# Fitting a minibinder to ribosomal protein uL6

The surface in question on bacterial uL6, a protein of the large ribosomal subunit, is mostly helical. One helix offers small and nonpolar side chains, bordered by charged residues, loops and a second helical stretch. A 75-residue minibinder lies across it.

Target sequence: MSRIGLTPVTLPAGVTLTDKGGEIEVKGPKGVLTVPVADGISLKVEDGVATLSRRDDSKPQRALHGLTRALLANAVHGVTEGYERVLRVVGTGYRAEAKGNALTLSVGYSHPVEFPLPEGISARVEDRNTTIILNGIDKQKIGQVAANLRAIRPPDAYKGKGIRYRDERISLKPGKAAGK

Starting binder: PHPVSTRAVLREFLDQLDEDHEDYRDWFMRVFADDDGDGDDEITEEDLEVLAEGLKLVDPKLGRQLEELIRRHEQ

In silico complex, binder last:
């Protein structure tokens, strides 16, 4: 029996949960998120503590119970502290510029690539326009935006030129000392 | 029943999870590692189908991934 899905979620100050049947509205200082609730999973909120219960102890229910709890915890973190993702732009002459709600990427194409940011995601650039910092409250949305940015010019296998996650491990193909 | 097939489906599903789903990976691993290895508690094909349907309500992309993997391993 998994105990992790049964662990109560303590709600920080300023966080309100509203059960809307099949989803939970999570309201906090940084905004509002909606968390889908898996079938058979129910929410109870008492004295600033949220508890999720499952219909039975079947393996699918235990998995969905833990998943729903993880999504709820992510939403609570997002509306209080927020999420940040960092990407690097690697290569001579490669750079990023932030303009309002968009990024302009110079990454080796014949013209700059315009990348509009979806609602709820902001971006800034640092380190002479080689570091992109994304901020948002929705963990899945910020992850998708980061993946879409990387896909514009993924790191090449020889010199690692392109857009990469800061923590991405890149194996460079041998040729001549590619990864000094 | 196809106990080897269900293990292969789960292994491939977990391997396909990206870095943004690391928390999901840990939850799935703990649920399925909670199987004491006594065959009676092994996840069945029916359990995988129920899980896929439940995932489609919560994370439609993951639910469809699991559903497709189930179909591929039935072939």
């Amino acid at each position: 029996m998994s105990r992790i899905g049964l662990t109560p979620v303590t709600l920080p100050a300023g966080v309100t949960l509203t059960d809307k049947g099949g989803e939970i509205e999570v309201k906090g200082p940084k905004g509002v998120l909606t968390v889908p609730v898996a079938d058979g999973i129910s929410l109870k909120v008492e004295d600033g503590v949220a508890t999720l219960s499952r219909r039975d102890d079947s393996k699918p229910q235990r998995a969905l119970h833990g998943l729903t709890r993880a999504l709820l915890a992510n939403a609570v973190h997002g509306v209080t502290e927020g999420y940040e993702r960092v990407l690097r732009v690697v290569g001579t002459g490669y750079r990023a510029e932030a303009k309002g709600n968009a990024l302009t990427l110079s990454v080796g194409y014949s013209h700059p690539v315009e990348f509009p940011l979806p609602e709820g995601i902001s971006a800034r650039v640092e380190d002479r326009n080689t570091t992109i910092i994304l901020n948002g409250i929705d963990k899945q949305k910020i992850g998708q935006v980061a993946a879409n940015l990387r896909a514009i010019r993924p790191p090449d296998a020889y010199k690692g030129k392109g857009i990469r996650y800061r923590d991405e491990r890149i194996s460079l193909k041998p040729g001549k000392a590619a990864g000094k | 029943p196809h106990p080897v097939s269900t293990r292969a489906v789960l292994r491939e599903f977990l391997d396909q999870l990206d870095e943004d789903h690391e928390d999901y990976r840990d939850w799935f691993m703990r649920v399925f590692a909670d199987d004491d290895g006594d065959g009676d508690d092994e996840i069945t094909e029916e359990d995988l189908e129920v899980l896929a349907e439940g995932l489609k309500l919560v994370d439609p992309k993951l639910g469809r991934q699991l559903e497709e993997l189930i179909r591929r391993h039935e072939q």

All structures here are computed, and every verdict on binding comes from those models, with nothing measured. Each candidate carries one or more swaps in the binder and faces the incumbent, the best design so far.

## The loop and the second helix

Does S5T+D20Y+H21L+I43P weaken predicted binding? No, it strengthens it, and this candidate becomes the incumbent. Binder Asp20 had a salt bridge to the target's Arg85. In a shifted pose, Tyr20 lies against the target's Lys139 and Gln140 and hydrogen-bonds to Gln140 and Asn74. The other swapped residues make little or no contact, so the tyrosine is a plausible contributor, though it is not isolated.

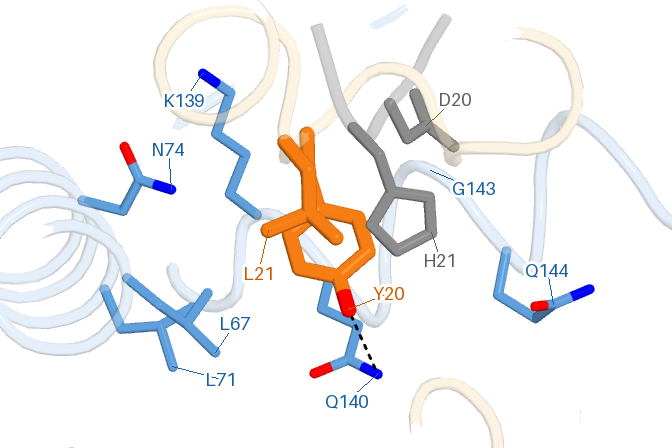
D20Y and H21L near target Asn74, Lys139 and Gln140, with old side chains gray, new ones orange and target residues blue. Here and below, any dashes link polar atoms that lie close in one sampled model; the text goes by what most predictions agree on, which may be fewer bonds.

Would W27V+V50A make modelled binding worse or better? Far better, and both swaps are kept. The bulky Trp27 reached from the target's Ile4 to Gly66, whereas Val27 sits compactly on Ala63, Gly66 and Leu67. Ala50 retains the contact with target Pro60. The pair may let the binder seat differently, since its Tyr20 now meets the target's Gly143 and Gln144, and its Glu19 hydrogen-bonds to Tyr165.

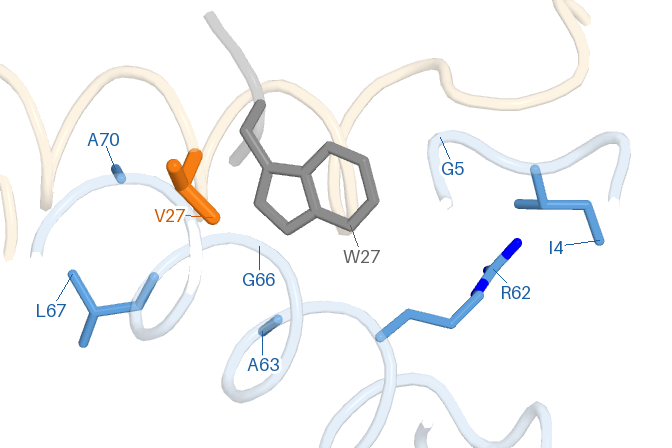
W27V beside target Ile4, Ala63, Gly66 and Leu67.

Is predicted binding impaired by E19R+V27L+F28Y+D47N? Yes, severely, and no reliable pose emerges. Binder Val27 and Phe28 had shared the target's Ala63 and Leu67, where extra bulk or a hydroxyl might fit poorly. The charge reversal at Glu19 could matter too.

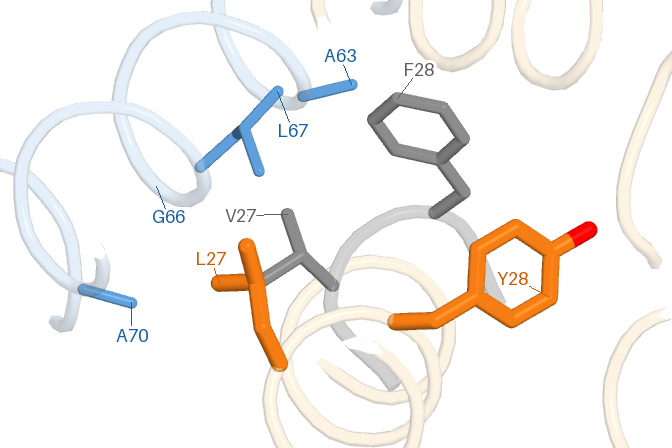
V27L and F28Y with target Ala63, Gly66 and Leu67.

Does E22R+V27A+D47L+L57V make for a weaker binder in the model? Yes, much weaker. Ala27 only grazes the target's Gly66 and Leu67, suggesting that alanine underfills the space. Arg22 finds no lasting partner, and Val57 merely skims the target. Leu47 adds contact with target Lys59, but the set still loses.

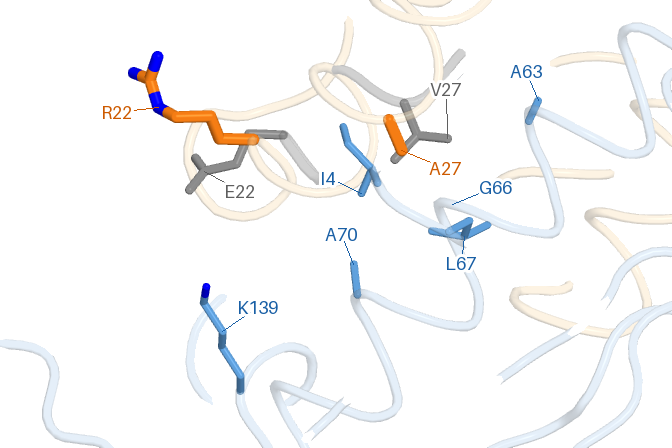
V27A and E22R with target Gly66, Leu67 and Lys139.

## The third helix and its neighbors

Would L51I+V58R hurt or help predicted binding? It hurts badly. Binder residue 51 moves from the target's Leu64 to Ala63. Arg58 gives up valine's contact with target Ala38, reaching Pro36, Leu71 and Gln140 and forming a salt bridge with Asp138. Evidently a new charge pair need not compensate for rearranged nonpolar packing.

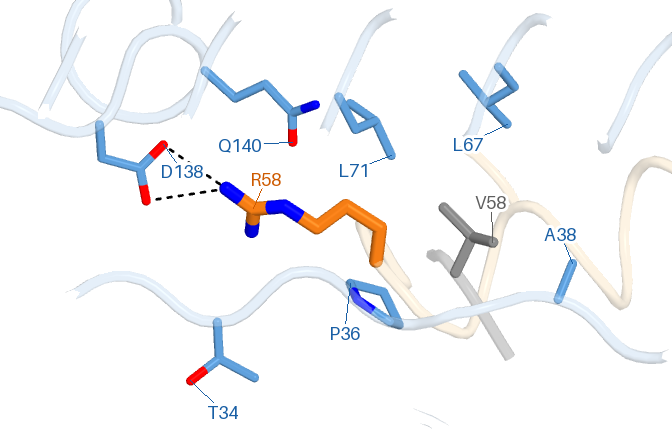
V58R among target Pro36, Ala38, Leu71, Asp138 and Gln140.

Is modelled binding impaired by Y20E? Yes, it is. Tyr20 covered the target's Gly143, Gln144 and Ala147 and hydrogen-bonded to Gln144, while glutamate holds only Gly143. Glycine and alanine leave a shallow surface on a helix, which a broad ring probably covers better than a flexible acid.

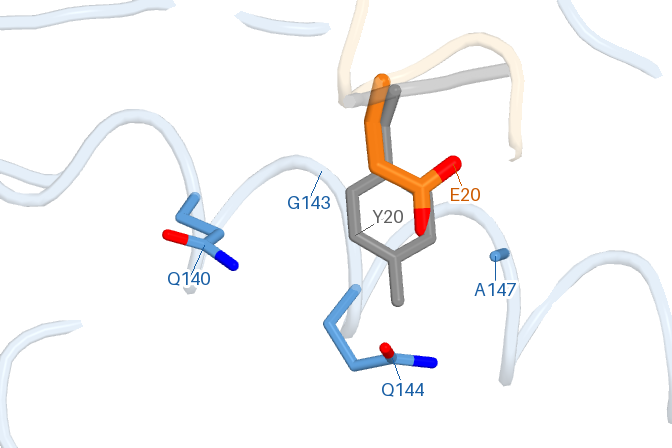
Y20E against target Gly143, Gln144 and Ala147.

Does V31S weaken predicted binding? Yes. Val31 nestled against the target's Lys59, Arg62 and Ala63, and serine keeps only the alanine. Lysine and arginine have long hydrocarbon stems, so even this charged patch appears to favor a nonpolar partner.

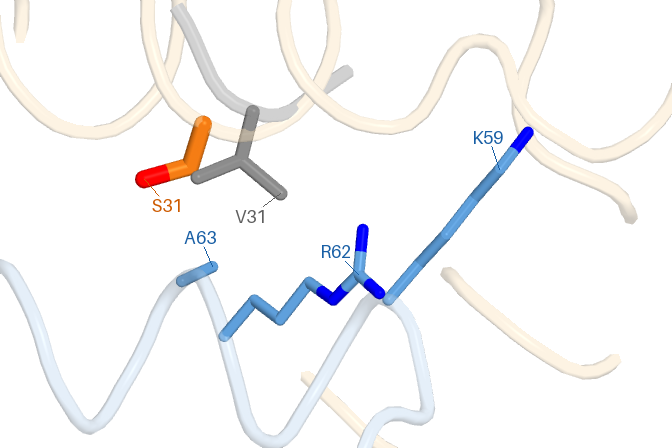
V31S beside target Lys59, Arg62 and Ala63.

Would L55S+D59T leave computed binding worse or better? Far worse. Leu55 brushed the target's Leu64 and Leu67, and serine brushes only Leu67. Thr59 gains contact with target Gln140, but the binder's hydrogen bonds to Tyr165 and Asn74 disappear. Losing the leucine may disturb how the binder's helices sit, although either swap could be responsible.

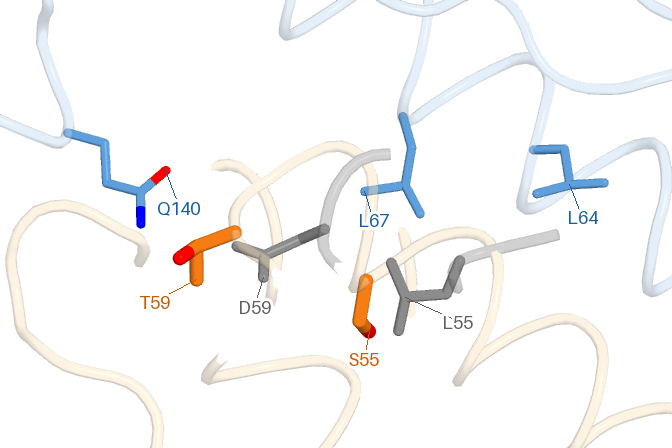
L55S and D59T near target Leu64, Leu67 and Gln140.

## Along the second helix and its flanking loops

Is predicted binding impaired by Y20P? Yes, heavily. Proline still touches the target's Gly143 and Gln144, but loses tyrosine's contact with Ala147 and its hydrogen bond. It also restricts the backbone and has no amide hydrogen, which may explain why it fares worse than glutamate.

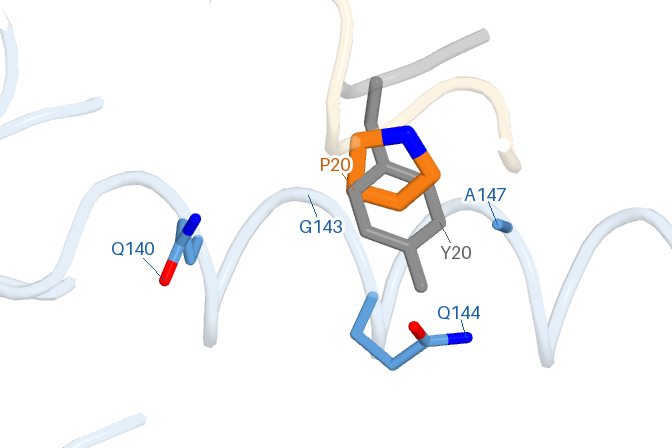
Y20P with target Gly143, Gln144 and Ala147.

Does E22D+D23S+D35R+L51E weaken binding in the model? Yes, drastically, leaving no trustworthy pose. Binder Asp23 had paired with the target's Lys139 and Asn74, Asp35 with Arg62, and Leu51 with Leu64. The swaps remove one acid, reverse another and put charge at a greasy contact, so several causes are possible.

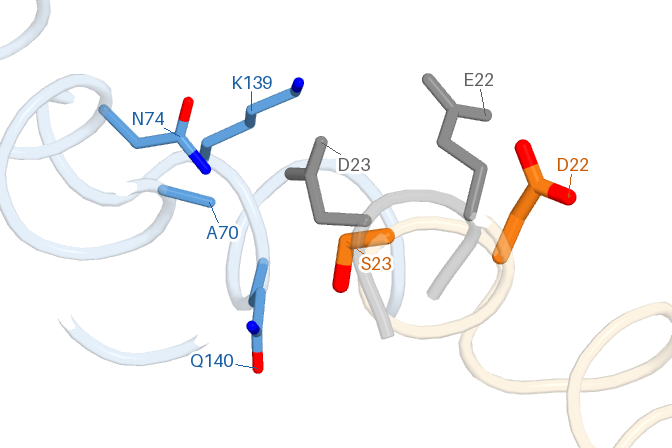
D23S and E22D, laid onto the incumbent's pose, near target Asn74 and Lys139.

Would Y24W make predicted binding worse or better? Worse. Tyr24 touched both Leu67 and Gln140 on the target, while tryptophan retains only Leu67. Tyrosine's slimmer ring and polar tip seem better suited to this boundary between nonpolar and polar surface.

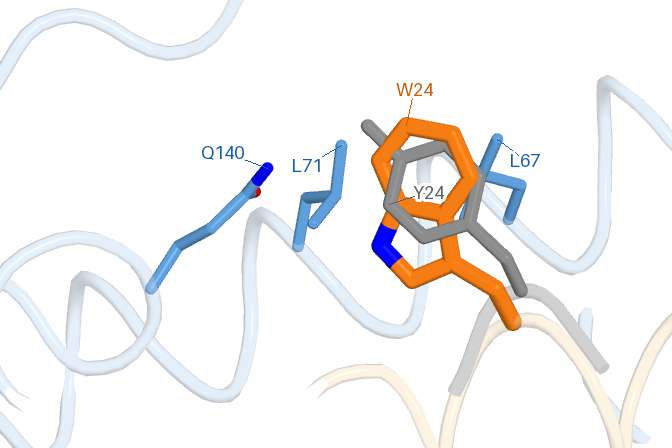
Y24W near target Leu67, Leu71 and Gln140.

Is computed binding impaired by F32D+D35E? Yes. Phe32 rested on the target's Lys59 and Ala63, whereas Asp32 makes no stable contact despite the nearby positive charge. Glu35 preserves the salt bridge to target Arg62, making the lost ring the likelier cause.

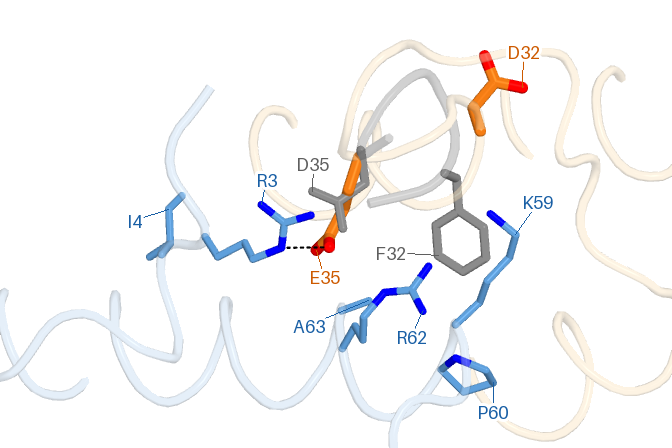
F32D and D35E beside target Lys59, Arg62 and Ala63.

## Around target residues 59 to 67 and 36 to 39

Does V31D+F32E+D47W+A50M make a weaker predicted binder? Yes, far weaker, and the model cannot place it with confidence. Acids replace nonpolar residues that covered the target's Lys59 and Ala63, while large side chains arrive where Asp47 and Ala50 met its Pro60. Lost packing and crowding are both plausible.

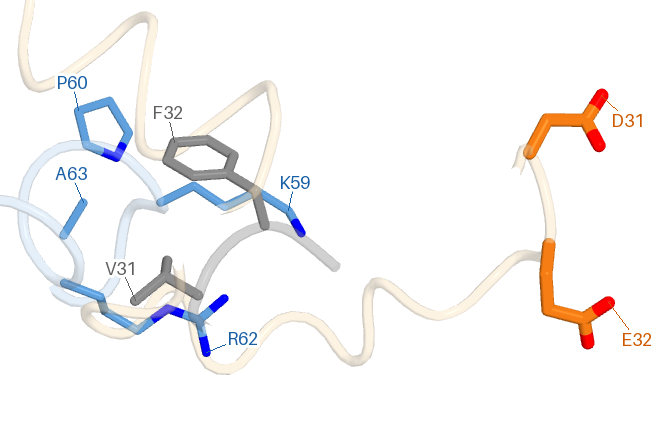
V31D and F32E, laid onto the incumbent's pose, by target Lys59, Arg62 and Ala63.

Would L55N worsen or improve modelled binding? It worsens it greatly, with no dependable pose. Leu55's light touch on the target's Leu64 and Leu67 hardly explains this. The leucine may support the binder's own core, which would also fit the loss by the serine-bearing candidate.

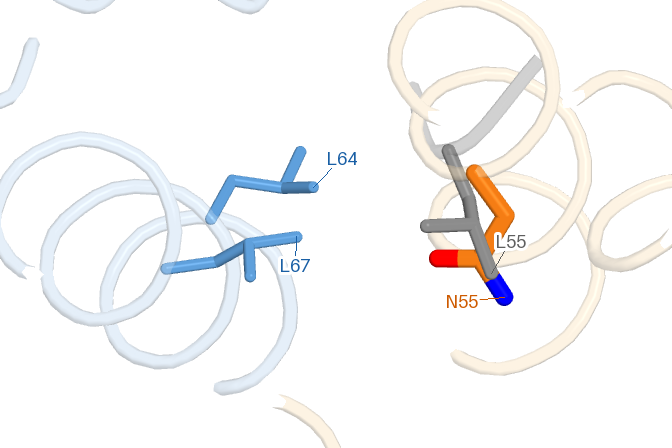
L55N near target Leu64 and Leu67.

Is predicted binding impaired by F28L+L51W? Yes, sharply, and again the pose is uncertain. Phe28 covered the target's Ala63 and Leu67, and Leu51 met its Leu64. Both positions stay hydrophobic, which suggests that shape matters as well, though the swaps cannot be separated.

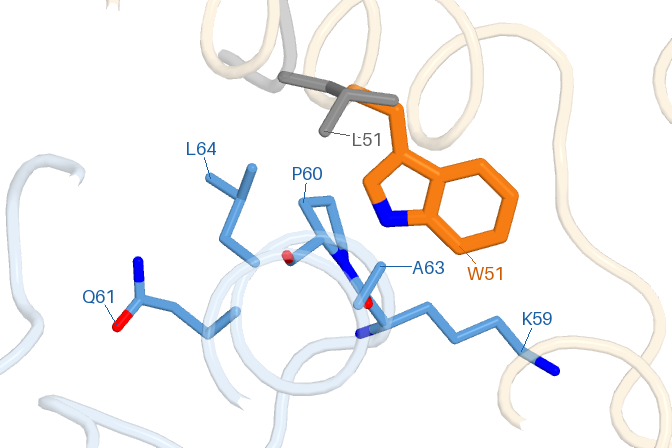
L51W beside target Pro60, Ala63 and Leu64.

Does L57I weaken predicted binding? No, it strengthens it, and the swap is kept. Leu57 leaned on the target's Asp39, while isoleucine lightly touches the stretch from Pro36 to Asp39. These faint contacts do not clearly explain the gain.

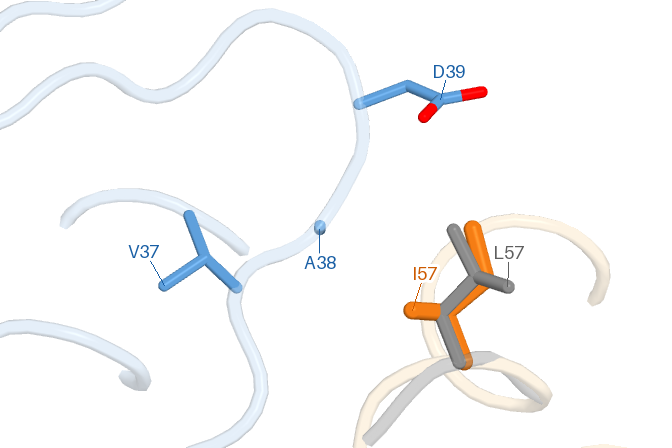
L57I along target Val37, Ala38 and Asp39.

## What uL6 wants from a binder

The best design carries S5T+D20Y+H21L+W27V+I43P+V50A+L57I. It has a confidently modelled interface and is predicted to bind far better than the starting design.

Final binder: PHPVTTRAVLREFLDQLDEYLEDYRDVFMRVFADDDGDGDDEPTEEDLEALAEGLKIVDPKLGRQLEELIRRHEQ

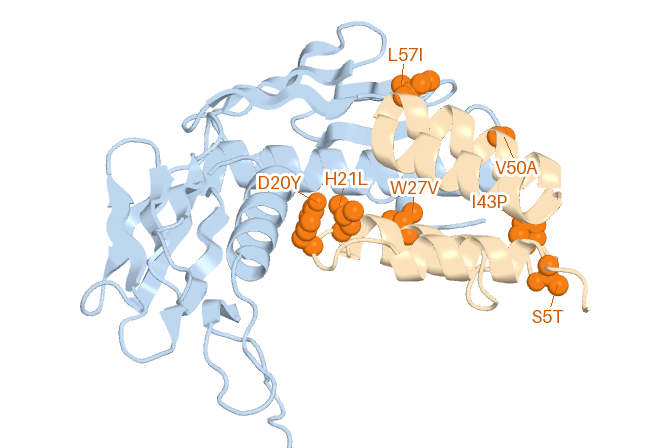
The final complex, with the target pale blue, the binder pale orange and changed side chains as orange spheres.

The predictions favor closely fitted nonpolar packing along the target helix from Lys59 to Leu71. On the binder, that means a compact valine at 27, another at 31, tyrosine at 24 and phenylalanines at 28 and 32. Beside them, Ala50 meets target Pro60, Leu51 meets Leu64 and Val58 meets Ala38. Leucine is favored at binder position 55 despite its scant contact, and isoleucine at 57.

Toward the edge, the models favor binder Tyr20 across the target's Gly143, Gln144 and Ala147. They also retain binder Glu19 against target Tyr165, and Asp23 against Asn74 and Lys139, though neither acid was varied alone.

The swaps to avoid, by these predictions, are glutamate or proline at binder position 20, tryptophan at 24, serine at 31 and asparagine at 55. Evidence from combined swaps also argues, less directly, against extra bulk at 27 or 51, and against trading nonpolar contacts for acids just because the target has lysine and arginine nearby.